Q: What surface of the target does the binder cover?

A: The target is a bacterial DUF3237 domain-containing protein. The binder, a 66-residue minibinder, lies along the edge of one of its strands and covers neighbouring hydrophobic side chains and loops. All structures and outcomes here are computed, and none has been checked by experiment.

Q: These are the starting sequences.

Target: MVLGEYQITAGPLEMTIAGNTIFPDPETTGVGTIYAGPLNDFMVTMVPPIPDWRLVETDRMQPDWYWDAAPSGSNGPGFFISSNDLEIVTACTIREMPRFIGSFQTQAQDGTPLDHTIRLVMAWRGSLIGSWRFTAQTPNGAISGLRYVIFERTTP

Binder: KRYYIRFDKKEGKFYVRYYDEDGNFVEVIVPKEDVGKVKDPNILLIIKVYIAIFGPIESSSFRRLR

Computed backbone of the complex, before any changes:
């Protein structure tokens, strides 16, 4: 069902620091594989390469997930899709969609740790849609970033 | 404020764009060697953060995943 290969599209990036909103616009595409994890969970391999990370199914969408809550002062593409719009496109209620969360860390170019959270819902037959958020603490202040992400299933 | 930033690899320049409080379009062009000379503290901050996250740019970094 969720296991398989995916084409991954990450949308425009919205970043914030010190009350400013920054759009550096690094759109990317990649491929990934979701496979069975060792603890009745899932693992994700992504290209461009980051370490494999754990994906966990949740029982319900929390009210404070980004697409159920109004954007909390953030502007940009990561908030295009409301719960209502998603329900129209999928012909499903948002509460019926399987949901997943993953967290992992990477390094910025200067070595600063970036803490990532990816939240996904299964919108239609194995395709996953959601948000990709990161945070970092830098000498210039706290940074957060947000972009939408789409995992489009490429295997039957 | 809302800032759009890109780095043009061929020219070696940062392009920072925004709309001011009156709605006027503003574009600030900063050669990468002149980043240390930027006087506007917000423009300087934005460029420094870009460099910290994406690094020195030898290709179009606007399309790369980190």
């Amino acid at each position: 069902m969720v296991l398989g290969e995916y084409q991954i599209t990450a949308g425009p990036l919205e970043m914030t620091i010190a009350g400013n909103t920054i759009f550096p616009d690094p759109e990317t595409t990649g491929v990934g594989t979701i496979y069975a994890g060792p603890l009745n969970d899932f693992m994700v391999t992504m290209v461009p390469p980051i370490p494999d990370w754990r994906l966990v199914e949740t029982d319900r969408m929390q009210p404070d997930w980004y697409w159920d809550a109004a954007p909390s002062g953030s502007n940009g593409p990561g908030f295009f899709i409301s719960s209502n719009d998603l329900e129209i496109v999928t012909a499903c209620t948002i509460r019926e969609m399987p949901r997943f969360i993953g967290s992992f860390q990477t390094q910025a170019q200067d070595g600063t740790p970036l803490d990532h959270t990816i939240r996904l819902v299964m919108a239609w037959r194995g395709s996953l849609i959601g948000s990709w958020r990161f945070t970092a603490q830098t000498p210039n202040g706290a940074i957060s970033g947000l972009r939408y992400v789409i995992f489009e299933r490429t295997t039957p | 404020k809302r800032y759009y930033i890109r780095f043009d690899k061929k020219e070696g320049k940062f392009y920072v764009r925004y709309y001011d409080e009156d709605g006027n379009f503003v574009e600030v062009i900063v050669p990468k060697e002149d980043v240390g000379k930027v006087k506007d503290p917000n423009i300087l901050l934005i460029i420094k953060v870009y460099i910290a996250i994406f690094g020195p740019i030898e290709s179009s970094s606007f399309r790369r995943l980190r």

How do they meet?

A: The binder's first strand pairs with target T21 and F23, its second helix rests on target I17, I22, P24 and I143, and its tail reaches target P48. Each step mutates the binder and is compared with the current lead, the best design so far.

Q: The first step is N42R+I46K+R64K+R66H. I46 packs on target I22, N42 and R64 graze target N20 and E27, and R66 has no steady partner. Is the target predicted to be bound less tightly?

A: Yes, less tightly, and it is dropped. The variant has no reliable pose. A lysine against hydrophobic I22 is a plausible cause, but no mutation is isolated.

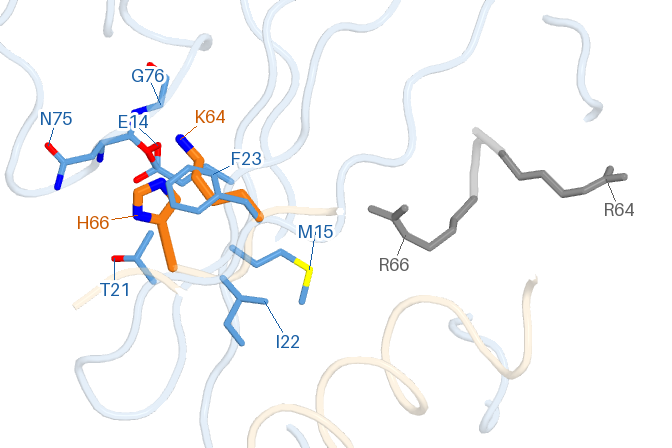
R66H and R64K on the earlier pose, with target residues including I22, F23 and N75; old side chains are gray, new ones orange and target residues blue. Throughout, dashed lines are the polar contacts of just the one model drawn; the discussion ignores those that don't recur across predictions.

Q: Assume K1E+R2L were introduced. K1 makes a backbone hydrogen bond with target T21, and R2 rests on target F23 and N75. Is binding predicted to drop?

A: Yes, so the start remains the current lead. The placement becomes uncertain. Losing positive charge may hurt against this acidic target, though the contacts cannot confirm that.

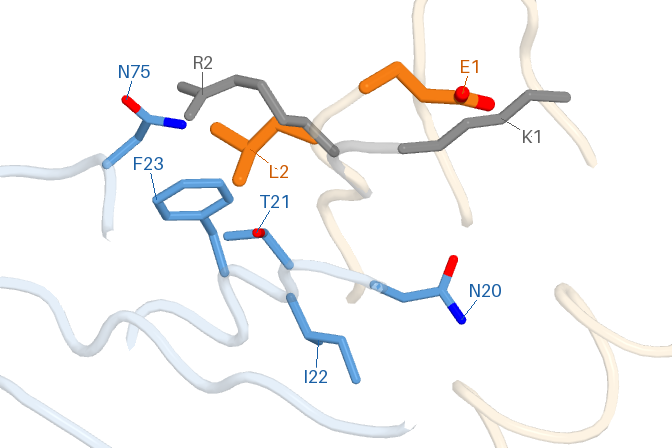
K1E and R2L on the earlier pose, with target T21, F23 and N75.

Q: N42 brushes target N20, and L65 in the tail leans on target P48. Is N42S+L65V a neutral change for binding?

A: No, it's predicted to be detrimental and is set aside. No dependable pose emerges. Valine's shorter reach may loosen the tail, but the serine could also matter.

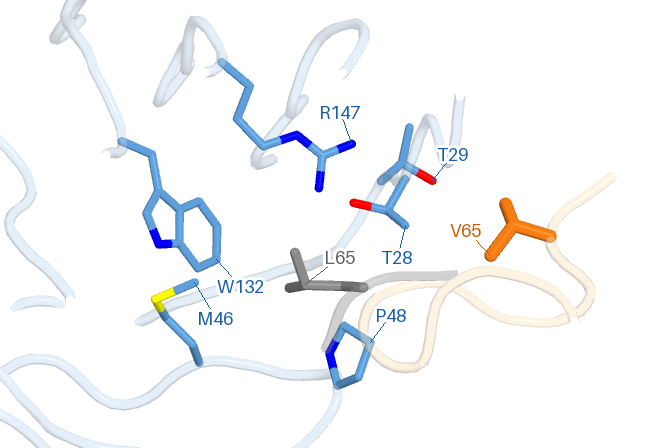
L65V on the earlier pose, with target T28, P48 and W132.

Q: K48, in the second helix, has no steady contact. Will predicted binding be weaker after K48T?

A: No, stronger, and this becomes the current lead. T48 just reaches target N140. Binder R6 gains a hydrogen bond to target F23's backbone and packs on P26, while binder R2 leaves target N75. A short polar side chain may fit beside N140 more easily than a long charged one.

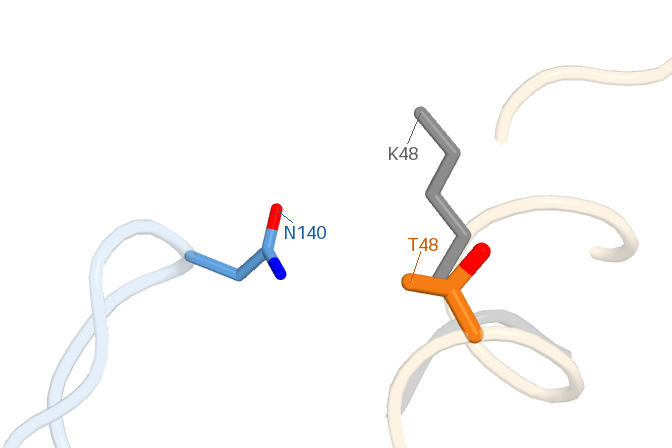
K48T beside target N140.

Q: Suppose F54N were introduced, replacing the helix residue that packs on target M15 and P24. Is binding predicted to drop?

A: Yes, sharply, so F54 stays. The variant cannot be placed with confidence. A small polar amide probably cannot cover the hydrophobic patch as the ring does.

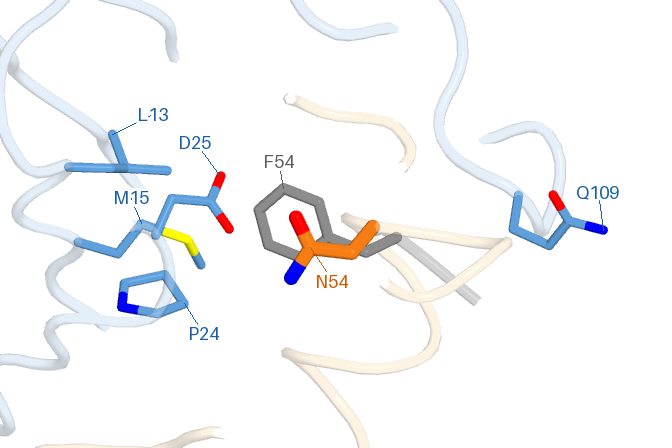
F54N with target L13, M15 and P24.

Q: Is K1M+R17E+V49T+P56T neutral? K1 bonds to target T21 through its backbone, V49 in the helix packs on target I17, and R17 and P56 touch nothing steadily.

A: No, it's predicted to be beneficial, and all four mutations carry forward. M1 keeps the backbone bond, E17 and T56 stay clear, and R6 loses its recent contacts. T49 packs on target I17 and I143 and hydrogen-bonds to N140. Threonine keeps valine's shape while adding a hydroxyl, which seems to suit this mixed surface, though its share of the gain is unknown.

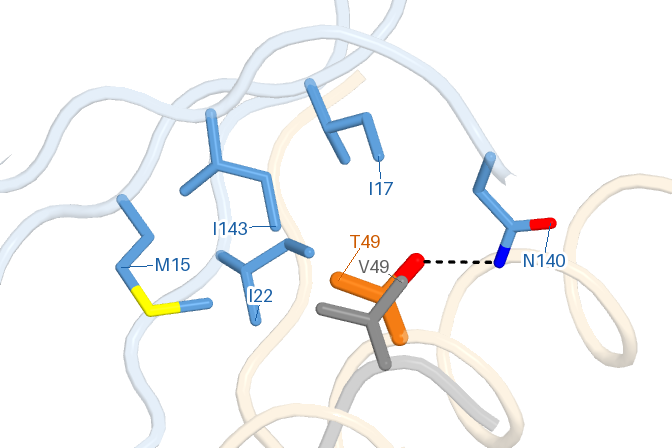
V49T with target I17, N140 and I143.

Q: S60, in the tail, grazes target D25. Will the target be bound less tightly after S60R?

A: No, about equally tightly in the prediction, so the current lead stands. R60 finds no steady partner despite the nearby acid, although binder F62 gains a backbone hydrogen bond to target T28. Opposite charges in a flexible region need not pair.

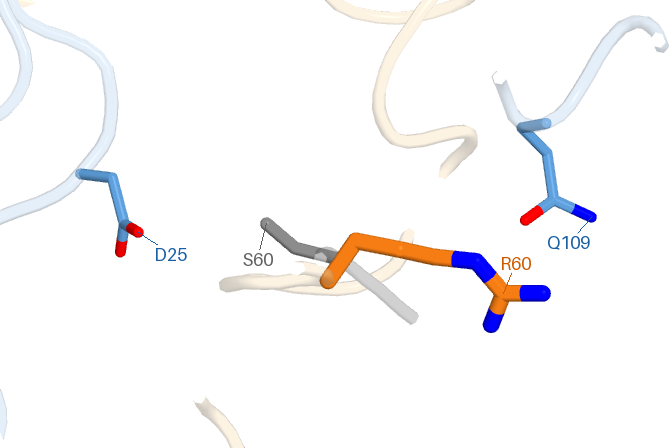
S60R with target D25 and Q109.

Q: Assume R2E+L45R+A52V+L65M. R2 rests on target F23, L45 on N140 and L65 on W132. A52 packs on target D110 and makes backbone bonds with Q109 and D110. Is binding predicted to fall?

A: Yes, by a lot, and the variant is discarded. Its pose is unresolved. Valine could crowd the close approach at 52, or the altered charges could interfere; this step cannot separate them.

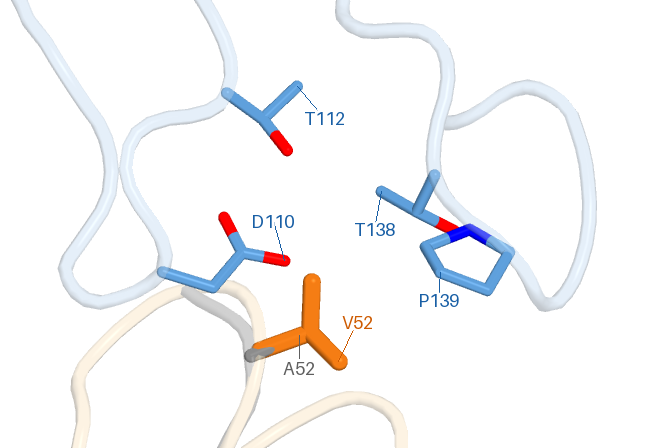
A52V on the earlier pose, with target D110, T112 and T138.

Q: I5 pairs with target F23's backbone and packs on P24, while S59 has no regular contact. Is I5K+S59A neutral?

A: No, it's predicted to be very detrimental and is not kept. No trustworthy pose is found. I5K is the likelier cause, since it puts a charge where a strand-favoring hydrophobic side chain met the target.

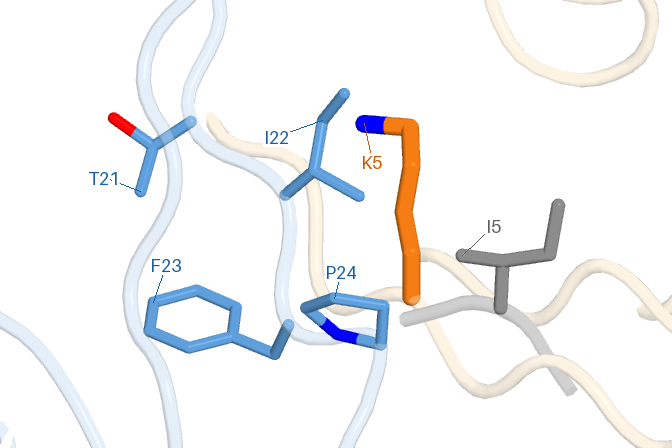
I5K on the earlier pose, with target I22, F23 and P24.

Q: Binder N24, in the third strand, has no steady contact, and F62 in the tail packs on target W132. Will modelled binding be weaker after N24D+F62V?

A: No, stronger, making this the current lead. Neither new residue holds the target, but binder R66 gains a salt bridge with target D25 and a backbone hydrogen bond to R147. Removing the ring may let the tail settle differently, although D24 could contribute.

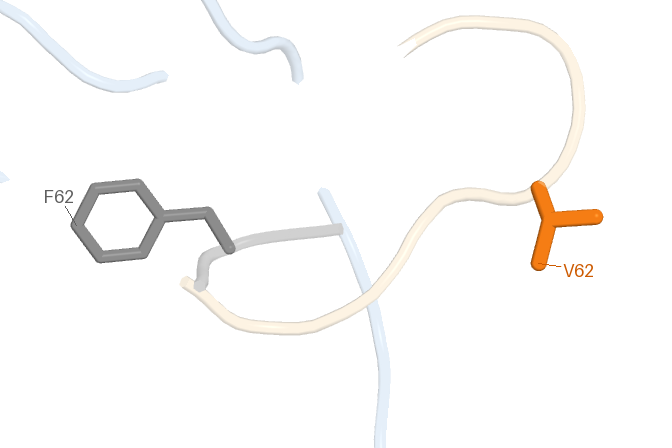
F62V, with the old binder laid onto the new pose and no target residue near enough to draw.

Q: Y3 packs on target N20 and makes backbone bonds with T21 and F23. With Y3F, is binding predicted to drop?

A: Yes, so tyrosine stays. F3 keeps those contacts, yet binder R63 leaves target P26, and R66 loses target D25 and R147. The local contacts don't explain why removing a hydroxyl costs so much.

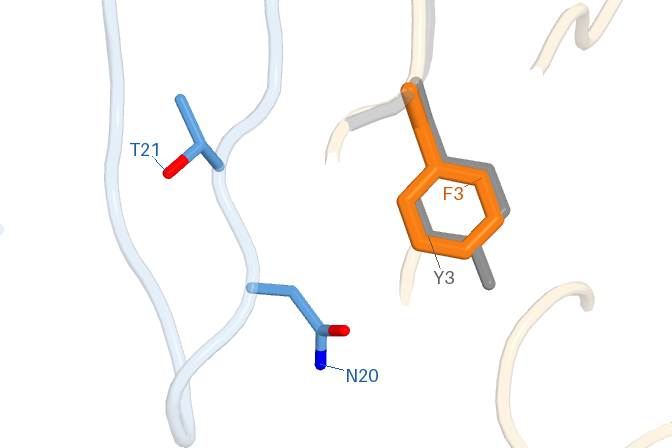
Y3F with target N20 and T21.

Q: In the current lead, T48 hydrogen-bonds to target N140, and E58 has no steady partner. Is T48K+E58K neutral?

A: No, it's predicted to be detrimental and is rejected. K48 only skims N140, K58 finds no partner, and T49 also loses its bond to N140. Binder R2 gains a salt bridge with target E14, but R63 and R66 let go of target P26 and D25. This agrees with the earlier preference for threonine at 48, though E58K may contribute.

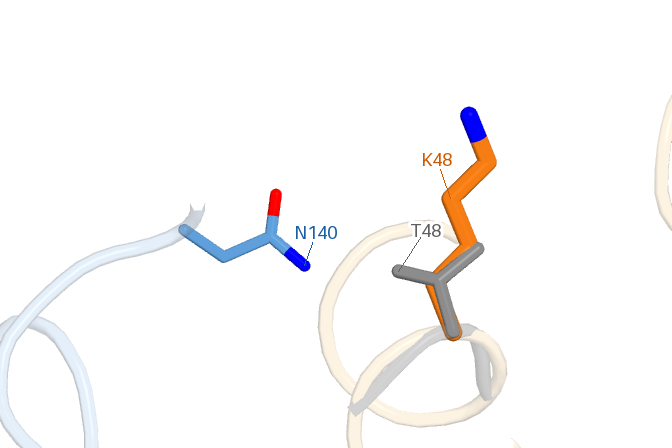
T48K beside target N140.

Q: F54 now packs on target L13, M15 and P24, and R64 brushes target T28, V47 and P48. Is the target expected to be bound less tightly after F54E+R64Y?

A: Yes, far less tightly, and the current lead holds. E54 only grazes target Q109, and Y64 has no stable contact. The binder shifts, bringing its T56 onto target L114 and F134 but breaking I5's pairing with target F23 and T48's bond to N140. A carboxylate probably suits the hydrophobic patch poorly, much as asparagine did.

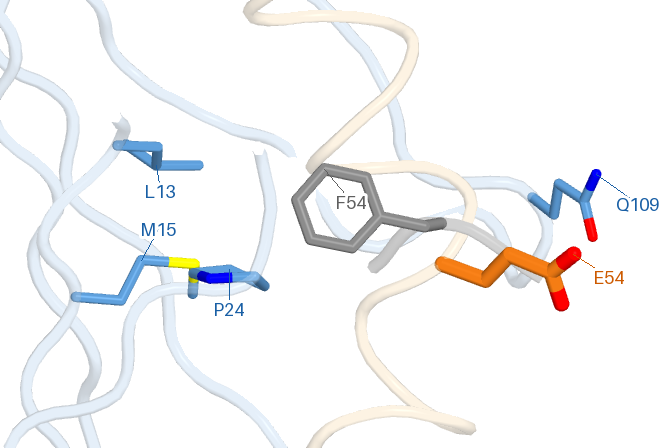
F54E with target L13, M15, P24 and Q109.

Q: Assume I46W, where isoleucine packs on target I22. Is binding predicted to drop?

A: Yes, steeply, so I46 remains. No convincing pose survives. Tryptophan is hydrophobic too, so its bulk is the likely problem.

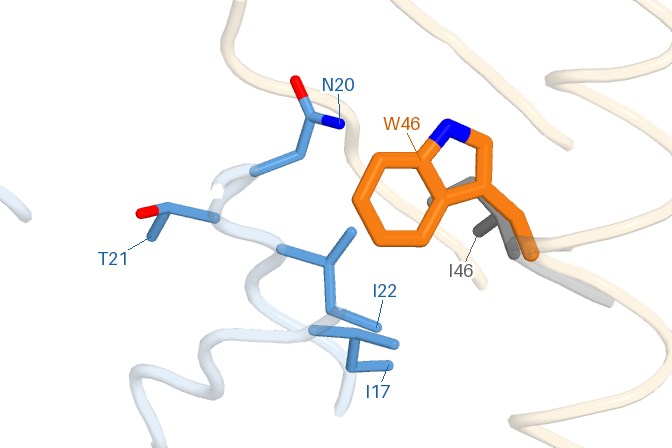
I46W with target I17, N20 and I22.

Q: Is R2M+Y50Q+R64S+L65K neutral? R2 packs on target F23 and bonds to N75's backbone, Y50 covers target P24, and R64 makes only glancing contacts. L65 nestles among target I8, T29, G30 and W132.

A: No, it's predicted to be highly detrimental and is dropped. M2 packs on target T21, F23 and N75 without the hydrogen bond, Q50 hardly reaches P24, and S64 and K65 disengage. Binder V62 picks up target T28, but R63 loses P26, and R66 loses D25 and R147. Lost hydrophobic packing at 50 and 65 is a reasonable, unproven explanation.

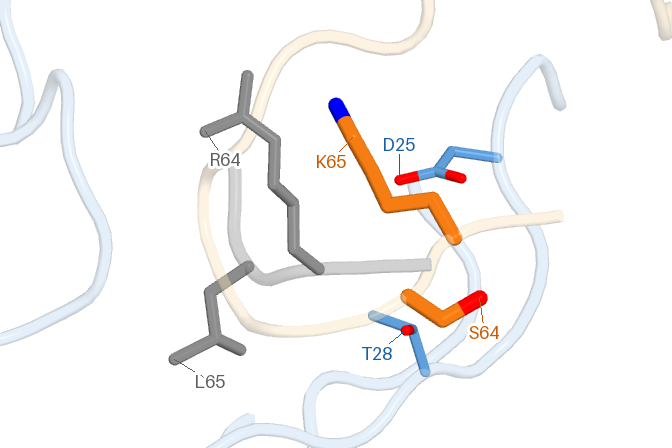
L65K and R64S, with the old binder laid onto the new pose, near target D25 and T28.

Q: I53 packs on target I143 and makes a backbone bond with Q109, while F54 covers target L13, M15 and P24. Will predicted binding be weaker after I53Q+F54L?

A: Yes, much weaker, and neither mutation is kept. Q53 still packs on I143, but L54 holds nothing steadily and the pose shifts. Binder R2 and T56 find new partners, while Y3 leaves target N20, and L45 and T48 leave N140. Hydrophobicity without the ring may be insufficient at 54, though I53Q clouds that inference.

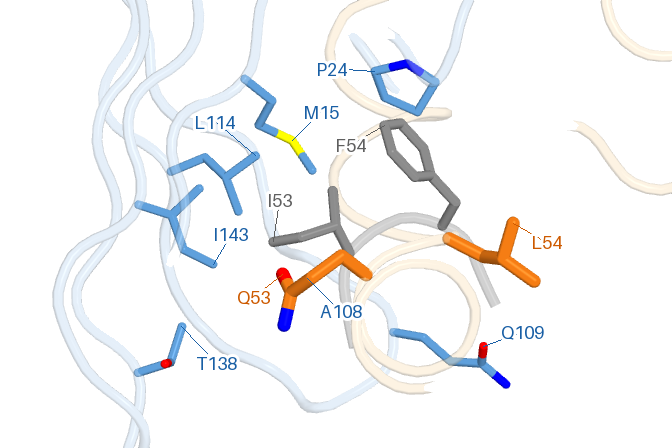
I53Q and F54L with target M15, P24, Q109 and I143.

Q: Which design is best overall?

A: The one carrying K1M+R17E+N24D+K48T+V49T+P56T+F62V. It is predicted to bind far better than the start, with a confidently modelled interface.

Final binder: MRYYIRFDKKEGKFYVEYYDEDGDFVEVIVPKEDVGKVKDPNILLIITTYIAIFGTIESSSVRRLR

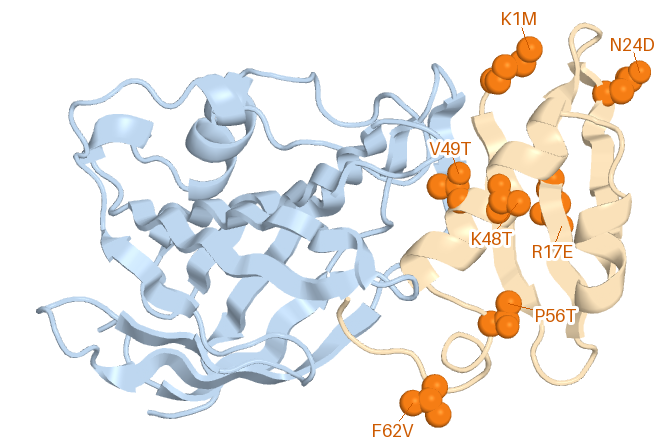
The whole final complex, with the target pale blue, the binder pale orange and side chains that differ from the start as orange spheres.

Q: What does this target want from a binder?

A: The predictions favor an opening strand paired with target T21 and F23, keeping R2, Y3 and a hydrophobic I5. In the helix, they favor a compact hydrophobic residue at 46 against target I22, phenylalanine at 54 over L13, M15 and P24, and threonines at 48 and 49 bonding to target N140. Y50, A52 and I53 complete that face. In the tail, they favor L65 against target W132, with R63 and R66 pairing with target D25. The evidence is clearest at binder positions 3, 46, 48 and 54, each mutated alone.

They argue against extra bulk at 46, lysine at 48, losing the hydroxyl at 3 or the ring at 54, and, less certainly, charged side chains on the hydrophobic contacts at 5, 46 and 65.